Researcher: The target is a response regulatory domain-containing protein, and the site is a helical face with its neighbouring loops.

Target sequence: MSADPSPGAERRILVVEDEYLIAEYITVTLEDLGYVVVGPAPTVPAAIATIASERMDAVLLDANLAGTSSAPIAAELADRGIPFVVVTGYGTLDLATDALQSAPRINKPFTPADIAAILAKLLTP

Starting minibinder: SKKKKKKKKEEKLTKKEIKELIDEVIDVVSPYSEEIPEKLKELKKEADKFSPRILMLALKYFKEEAADQIEKALEEYLKKNN

Here is the predicted structure of the unmutated complex.
């Protein structure tokens, strides 16, 4: 299995994450894997604006953005049919919506290989 | 400038040096967490697949996660003993 499939070589991934270190870690990892990074978007309003104005093939969505639920972002993505992975923290609180609960998940802490694997699975036809 | 120097020095670490640093972090963190040392062991196994820059970012990220767990453990202890 290749982490760099032909159609996915230019796949665009939105990163929704409020913490700069984590956002940089994910961004550099995705770029190394051959993805184009959209964002990062650190807040619900920034993410919604980006989803409305940019093309993306998938989203890495932190469940909690500085204490605010990302449920509105998940609902918007579901309405548009944009696939996403939910990034959950240690001791994760109740995921309030069906969209967050039904999506594939990555638990913090995660390795670069964890990112590679879940995106390959999500983007495989 | 001091942050720039520190970042530049960290980017010059060899993979061998980063693997040794991962081992040291595992030792420090193990009394407070089981899951973070396990993920650090996974990172160490994958180290040859990723650049030193990615490995150092991952290690910084895992260090912050460990610090959060230690801080929460302290808060819970103080809450129960107040």
């Amino acid at each position: 299995m290749s982490a760099d499939p032909s159609p996915g070589a230019e796949r665009r991934i939105l990163v929704v994450e409020d913490e700069y270190l984590i956002a940089e870690y994910i961004t550099v990892t995705l770029e190394d894997l051959g993805y184009v990074v959209v964002g990062p978007a650190p807040t619900v309003p920034a993410a919604i604006a980006t989803i409305a104005s940019e093309r993306m093939d998938a989203v890495l969505l932190d469940a909690n953005l500085a204490g605010t639920s990302s449920a509105p972002i998940a609902a918007e993505l579901a309405d548009r049919g944009i696939p996403f992975v939910v990034v959950t923290g240690y001791g994760t609180l109740d995921l309030a919506t069906d969209a967050l609960q039904s999506a594939p998940r990555i638990n913090k802490p995660f390795t670069p290989a964890d990112i590679a694997a879940i995106l390959a699975k999500l983007l495989t036809p | 400038s001091k942050k720039k120097k520190k970042k530049k020095k960290e980017e010059k670490l060899t993979k061998k040096e980063i693997k040794e640093l991962i081992d040291e972090v595992i030792d420090v963190v193990s009394p407070y967490s089981e899951e973070i040392p396990e993920k650090l062991k996974e990172l160490k196994k994958e180290a040859d697949k990723f650049s030193p820059r990615i490995l150092m970012l991952a290690l910084k990220y895992f260090k912050e996660e460990a610090a959060d767990q230690i801080e929460k453990a302290l808060e819970e202890y103080l809450k129960k003993n107040n």

How do they meet?

Modeller: Every structure and binding effect here is a computational prediction, not a measurement. Binder helix 3 lies along target P109 to D114, while helix 4 covers target L21, I22, Y25 and V28 and reaches F110. Each variant is compared with the parent sequence, the best design so far.

Researcher: What does K39N+R53V+Q69Y do?

Modeller: It is predicted to bind far worse. Binder K39 and R53 lose their salt bridges to target D114 and E24, a likely cost. N39 gains a hydrogen bond to the target's P109 backbone, and Y69 keeps the contact with target Y90.

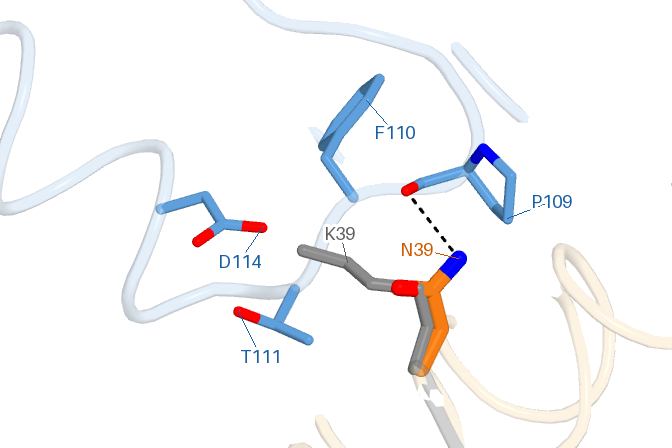
K39N is shown near target P109 and D114, with the old side chain gray, the new one orange and target residues blue. Throughout, dashed lines are the polar contacts of just the one model drawn; the text counts only contacts that most of the models share.

Researcher: And E42D+E46R+E64D?

Modeller: Expect a far weaker binder. In the parent sequence, E46 hydrogen-bonds to target T111, E42 sits near target D114, and E64 grazes target L21. The variant cannot be placed reliably, so its contacts are unknown.

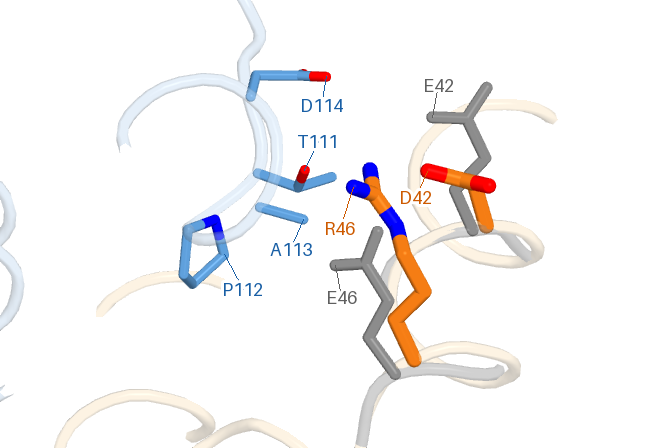
E46R and E42D are overlaid on the parent's pose near target T111 and D114.

Researcher: What about F50Y+R53D+L57V?

Modeller: That is predicted to weaken binding. Binder Y50 and V57 keep their partners, but D53 loses both the salt bridge to target E24 and the packing against target V28. An acid probably suits that acidic neighbour poorly.

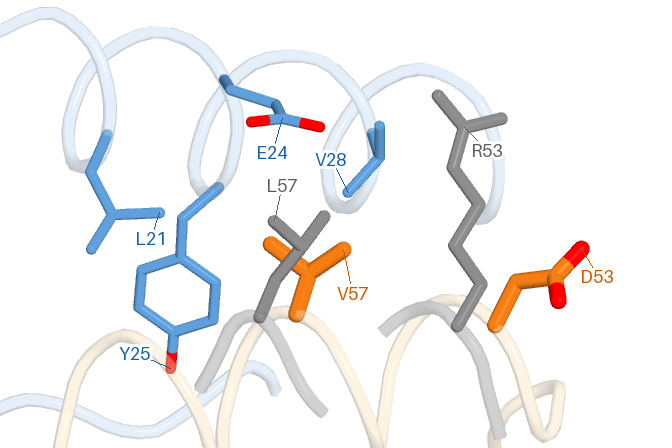
L57V and R53D appear beside target E24, Y25 and V28.

Researcher: How does K39Y+E42L+E46A fare?

Modeller: Predicted binding is far worse. It removes a possible repulsion between binder E42 and target D114, but also the side chains that bond to target D114 and T111. No dependable pose shows what replaces them.

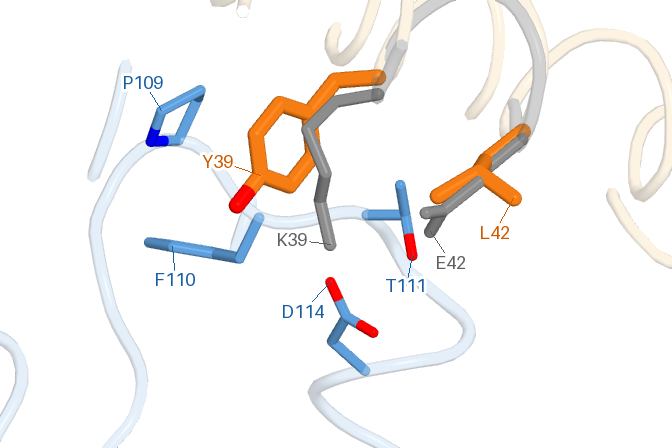
K39Y and E42L are shown with target P109, T111 and D114.

Researcher: And E46Y+F50L+L57W?

Modeller: This is expected to be a much weaker binder, with uncertain placement. Binder L57 rests against target E24, Y25 and V28, where tryptophan might be too bulky, though changing E46 or F50 could matter as much.

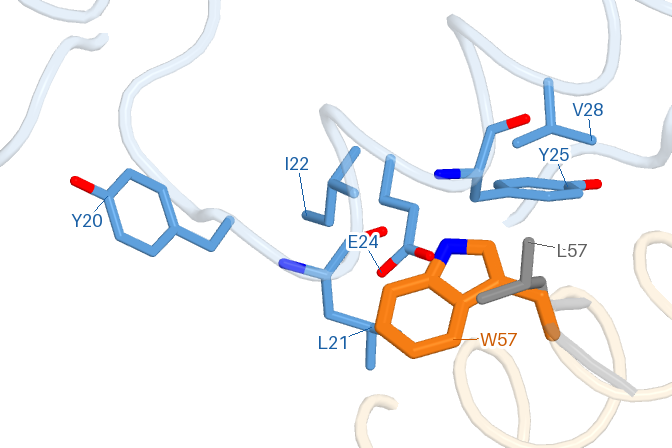
L57W is overlaid on the parent's pose beside target E24, Y25 and V28.

Researcher: What happens with E46V+F50K+Y61M?

Modeller: Binding is predicted to weaken greatly. Binder K50 gains a salt bridge to target D32, but V46 loses the hydrogen bond to target T111. M61 retains much of the tyrosine's packing while losing target K108 and the bond to the target's F110 backbone.

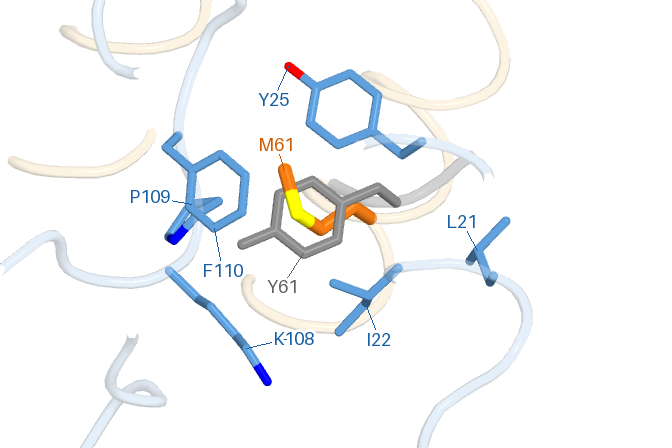
Y61M is shown among target I22, Y25, K108 and F110.

Researcher: And K39I+L57I+Y61F?

Modeller: It is predicted to bind much worse, and its pose is unresolved. Binder I39 cannot form the salt bridge to target D114, F61 lacks the hydroxyl for target F110, and I57 branches closer to the backbone. Their effects cannot be separated.

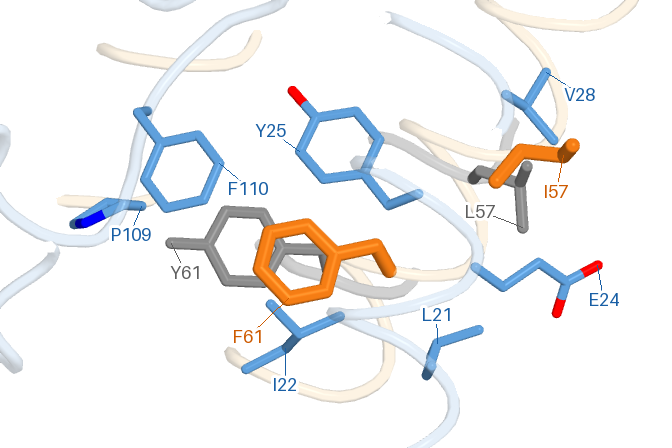
Y61F and L57I appear with target Y25, V28 and F110.

Researcher: What about E10L+Y61F+F62L?

Modeller: Predicted binding is about unchanged, so the parent sequence stays. Binder F61 keeps the ring's packing without the hydrogen bond, suggesting the hydroxyl is dispensable here. L62 keeps target P109 but loses target F110, and binder position 10 makes no lasting contact.

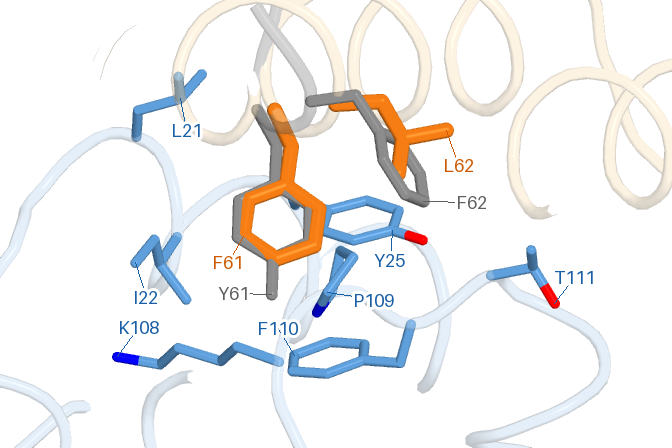
Y61F and F62L are shown near target Y25, P109 and F110.

Researcher: And K39H+Y61A+K72R?

Modeller: A weaker binder is expected. Binder A61 reaches only target Y25, leaving the ring's other partners behind. H39 trades the salt bridge for a bond to the target's P109 backbone, and R72, like the lysine, only brushes target Y90.

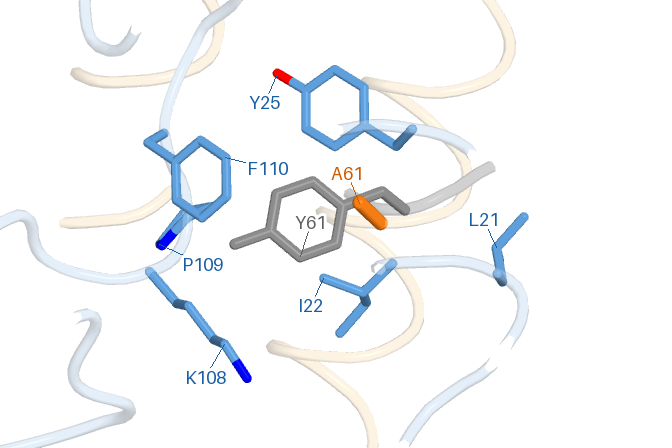
Y61A appears among target I22, Y25, P109 and F110.

Researcher: What does E46P+F62W do?

Modeller: It is predicted to weaken binding sharply. Proline removes the bond to target T111 and may distort binder helix 3, while tryptophan may crowd target P109 and F110. Without a trustworthy pose, both remain guesses.

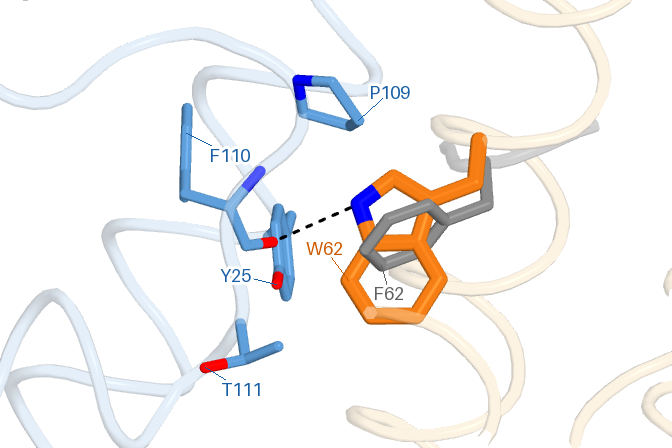
F62W is shown beside target P109, F110 and T111.

Researcher: How about K3L+E64Y+K72R?

Modeller: It is predicted to bind better and becomes the parent sequence. Binder E64 hardly reached target L21, whereas Y64 packs against target E19, L21 and I22 and hydrogen-bonds to that glutamate. Tyrosine plausibly suits a greasy patch with an acidic edge. R72 also bonds to the target's Y90 backbone, and L3 makes no stable contact, but no mutation is tested alone.

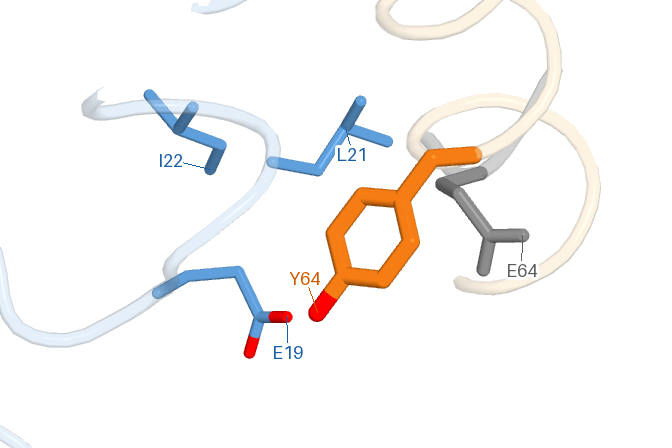
E64Y appears with target E19, L21 and I22.

Researcher: And I54W+F62L?

Modeller: Expect a much weaker binder. Binder W54 reaches target T29 and L33 but leaves target V28 and D32, while L62 only skims target P109 and F110. F62L was tolerated in another combination, which casts suspicion on the tryptophan without isolating it.

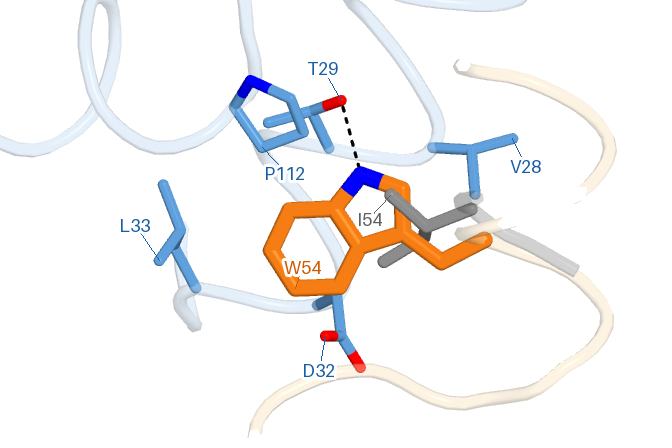
I54W is shown among target V28, T29, D32 and L33.

Researcher: What about E35P+F50L+A58G?

Modeller: That variant is predicted to bind worse. Binder L50 loses target A113 and G58 nearly loses target Y25, although E46 gains hydrogen bonds. P35 still meets target Y90, but proline and glycine may also destabilize the binder's helices.

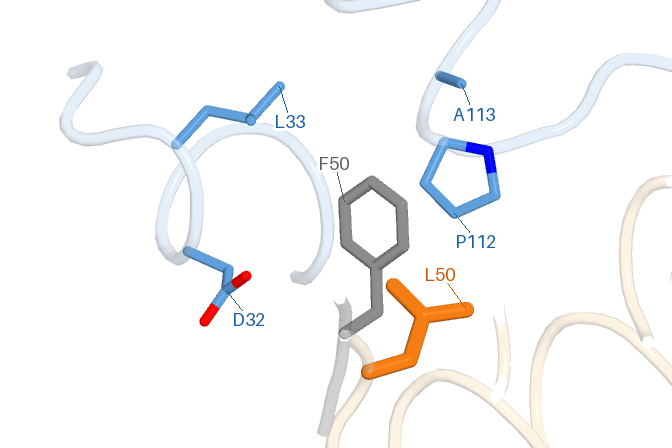
F50L appears beside target P112 and A113.

Researcher: And F50D+R53Q+F62Y?

Modeller: Much weaker binding is predicted, with no reliable placement. In the parent sequence, F50 covers target P112 and A113, R53 meets target V28, and F62 meets target P109 and F110. Adding a charge or hydroxyl against such nonpolar surfaces may be costly.

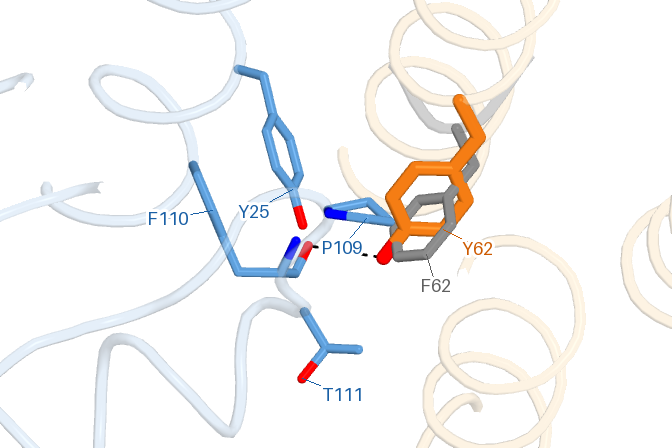
F62Y is shown near target Y25, P109 and F110.

Researcher: How does K39R+K60R fare?

Modeller: It is expected to bind about as well, and is not kept. Binder R39 preserves the salt bridge to target D114 and adds a bond to the target's P109 backbone, while R60 has less contact with target L21.

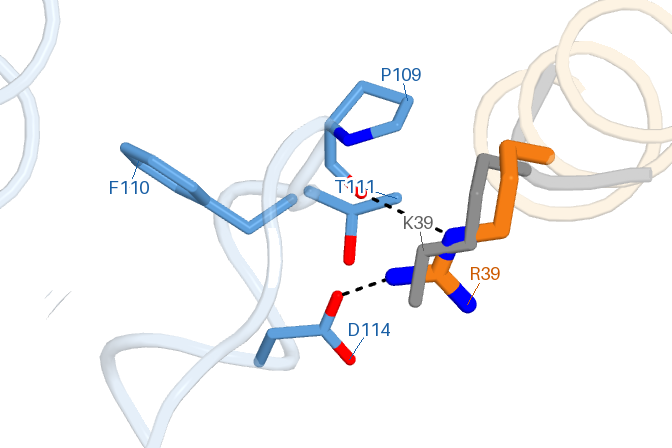
K39R appears with target P109 and D114.

Researcher: What happens with I54V+F62M?

Modeller: The pair is predicted to strengthen binding and is carried forward. Binder V54 keeps the isoleucine's partners and adds target T29, while the binder's S51 backbone bonds to target D32. M62 keeps target P109 and exchanges target F110 for T111. A smaller side chain and a more flexible one may let the helix settle more snugly.

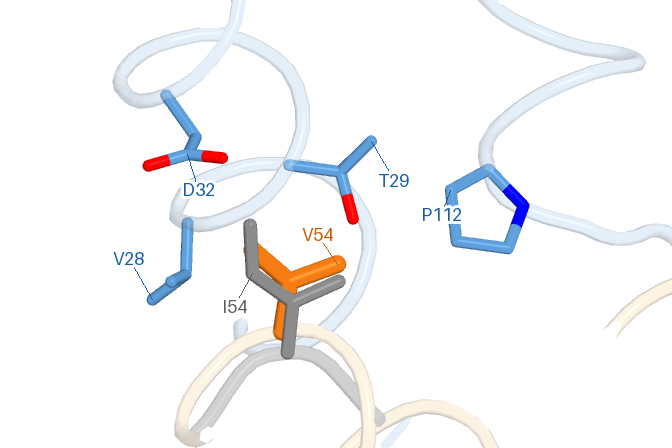
I54V is shown among target V28, T29, D32 and P112.

Researcher: And E35R+K39N+L57F?

Modeller: It is expected to be a far weaker binder. Binder N39 loses the salt bridge to target D114, and R35 moves from target P109 to Y90. F57 keeps the leucine's partners, but binder K60 and R72 lose target L21 and Y90, perhaps because the helix shifts.

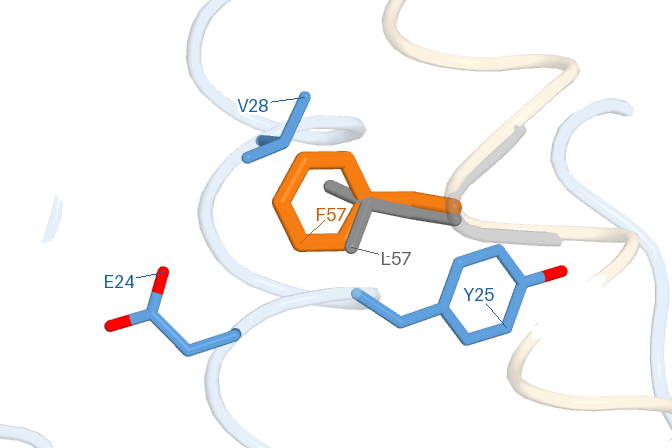
L57F appears against target E24, Y25 and V28.

Researcher: Which design is best overall?

Modeller: The one carrying K3L+I54V+F62M+E64Y+K72R. It is predicted to bind far better than the start, with a confidently modelled interface.

Final sequence: SKLKKKKKKEEKLTKKEIKELIDEVIDVVSPYSEEIPEKLKELKKEADKFSPRVLMLALKYMKYEAADQIERALEEYLKKNN

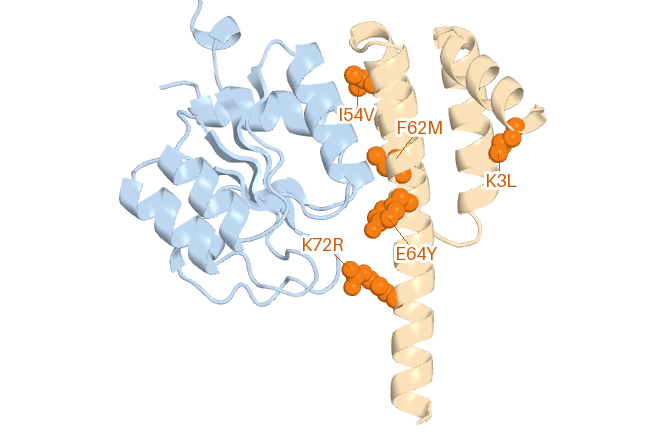
The final complex shows the target in pale blue and the binder in pale orange, with mutated side chains as orange spheres.

Researcher: What does this target want from a binder?

Modeller: The predictions favor mostly nonpolar packing along binder helix 4: compact valine at 54, leucine at 57, an aromatic ring at 61 and methionine at 62. They also favor tyrosine at 64 against target E19, L21 and I22, and arginine at 72 near target Y90. Elsewhere, they support keeping lysine or arginine at binder 39 for target D114, glutamate at 46, and phenylalanine at 50 over target P112 and A113.

Because mutations came in groups, individual warnings are inferences. Predicted binding fell in variants that removed the charge at binder 39, replaced E46, F50, R53 or L57, lost the ring at 61, put tryptophan at 54 or 62, or introduced proline or glycine into the contacting helices.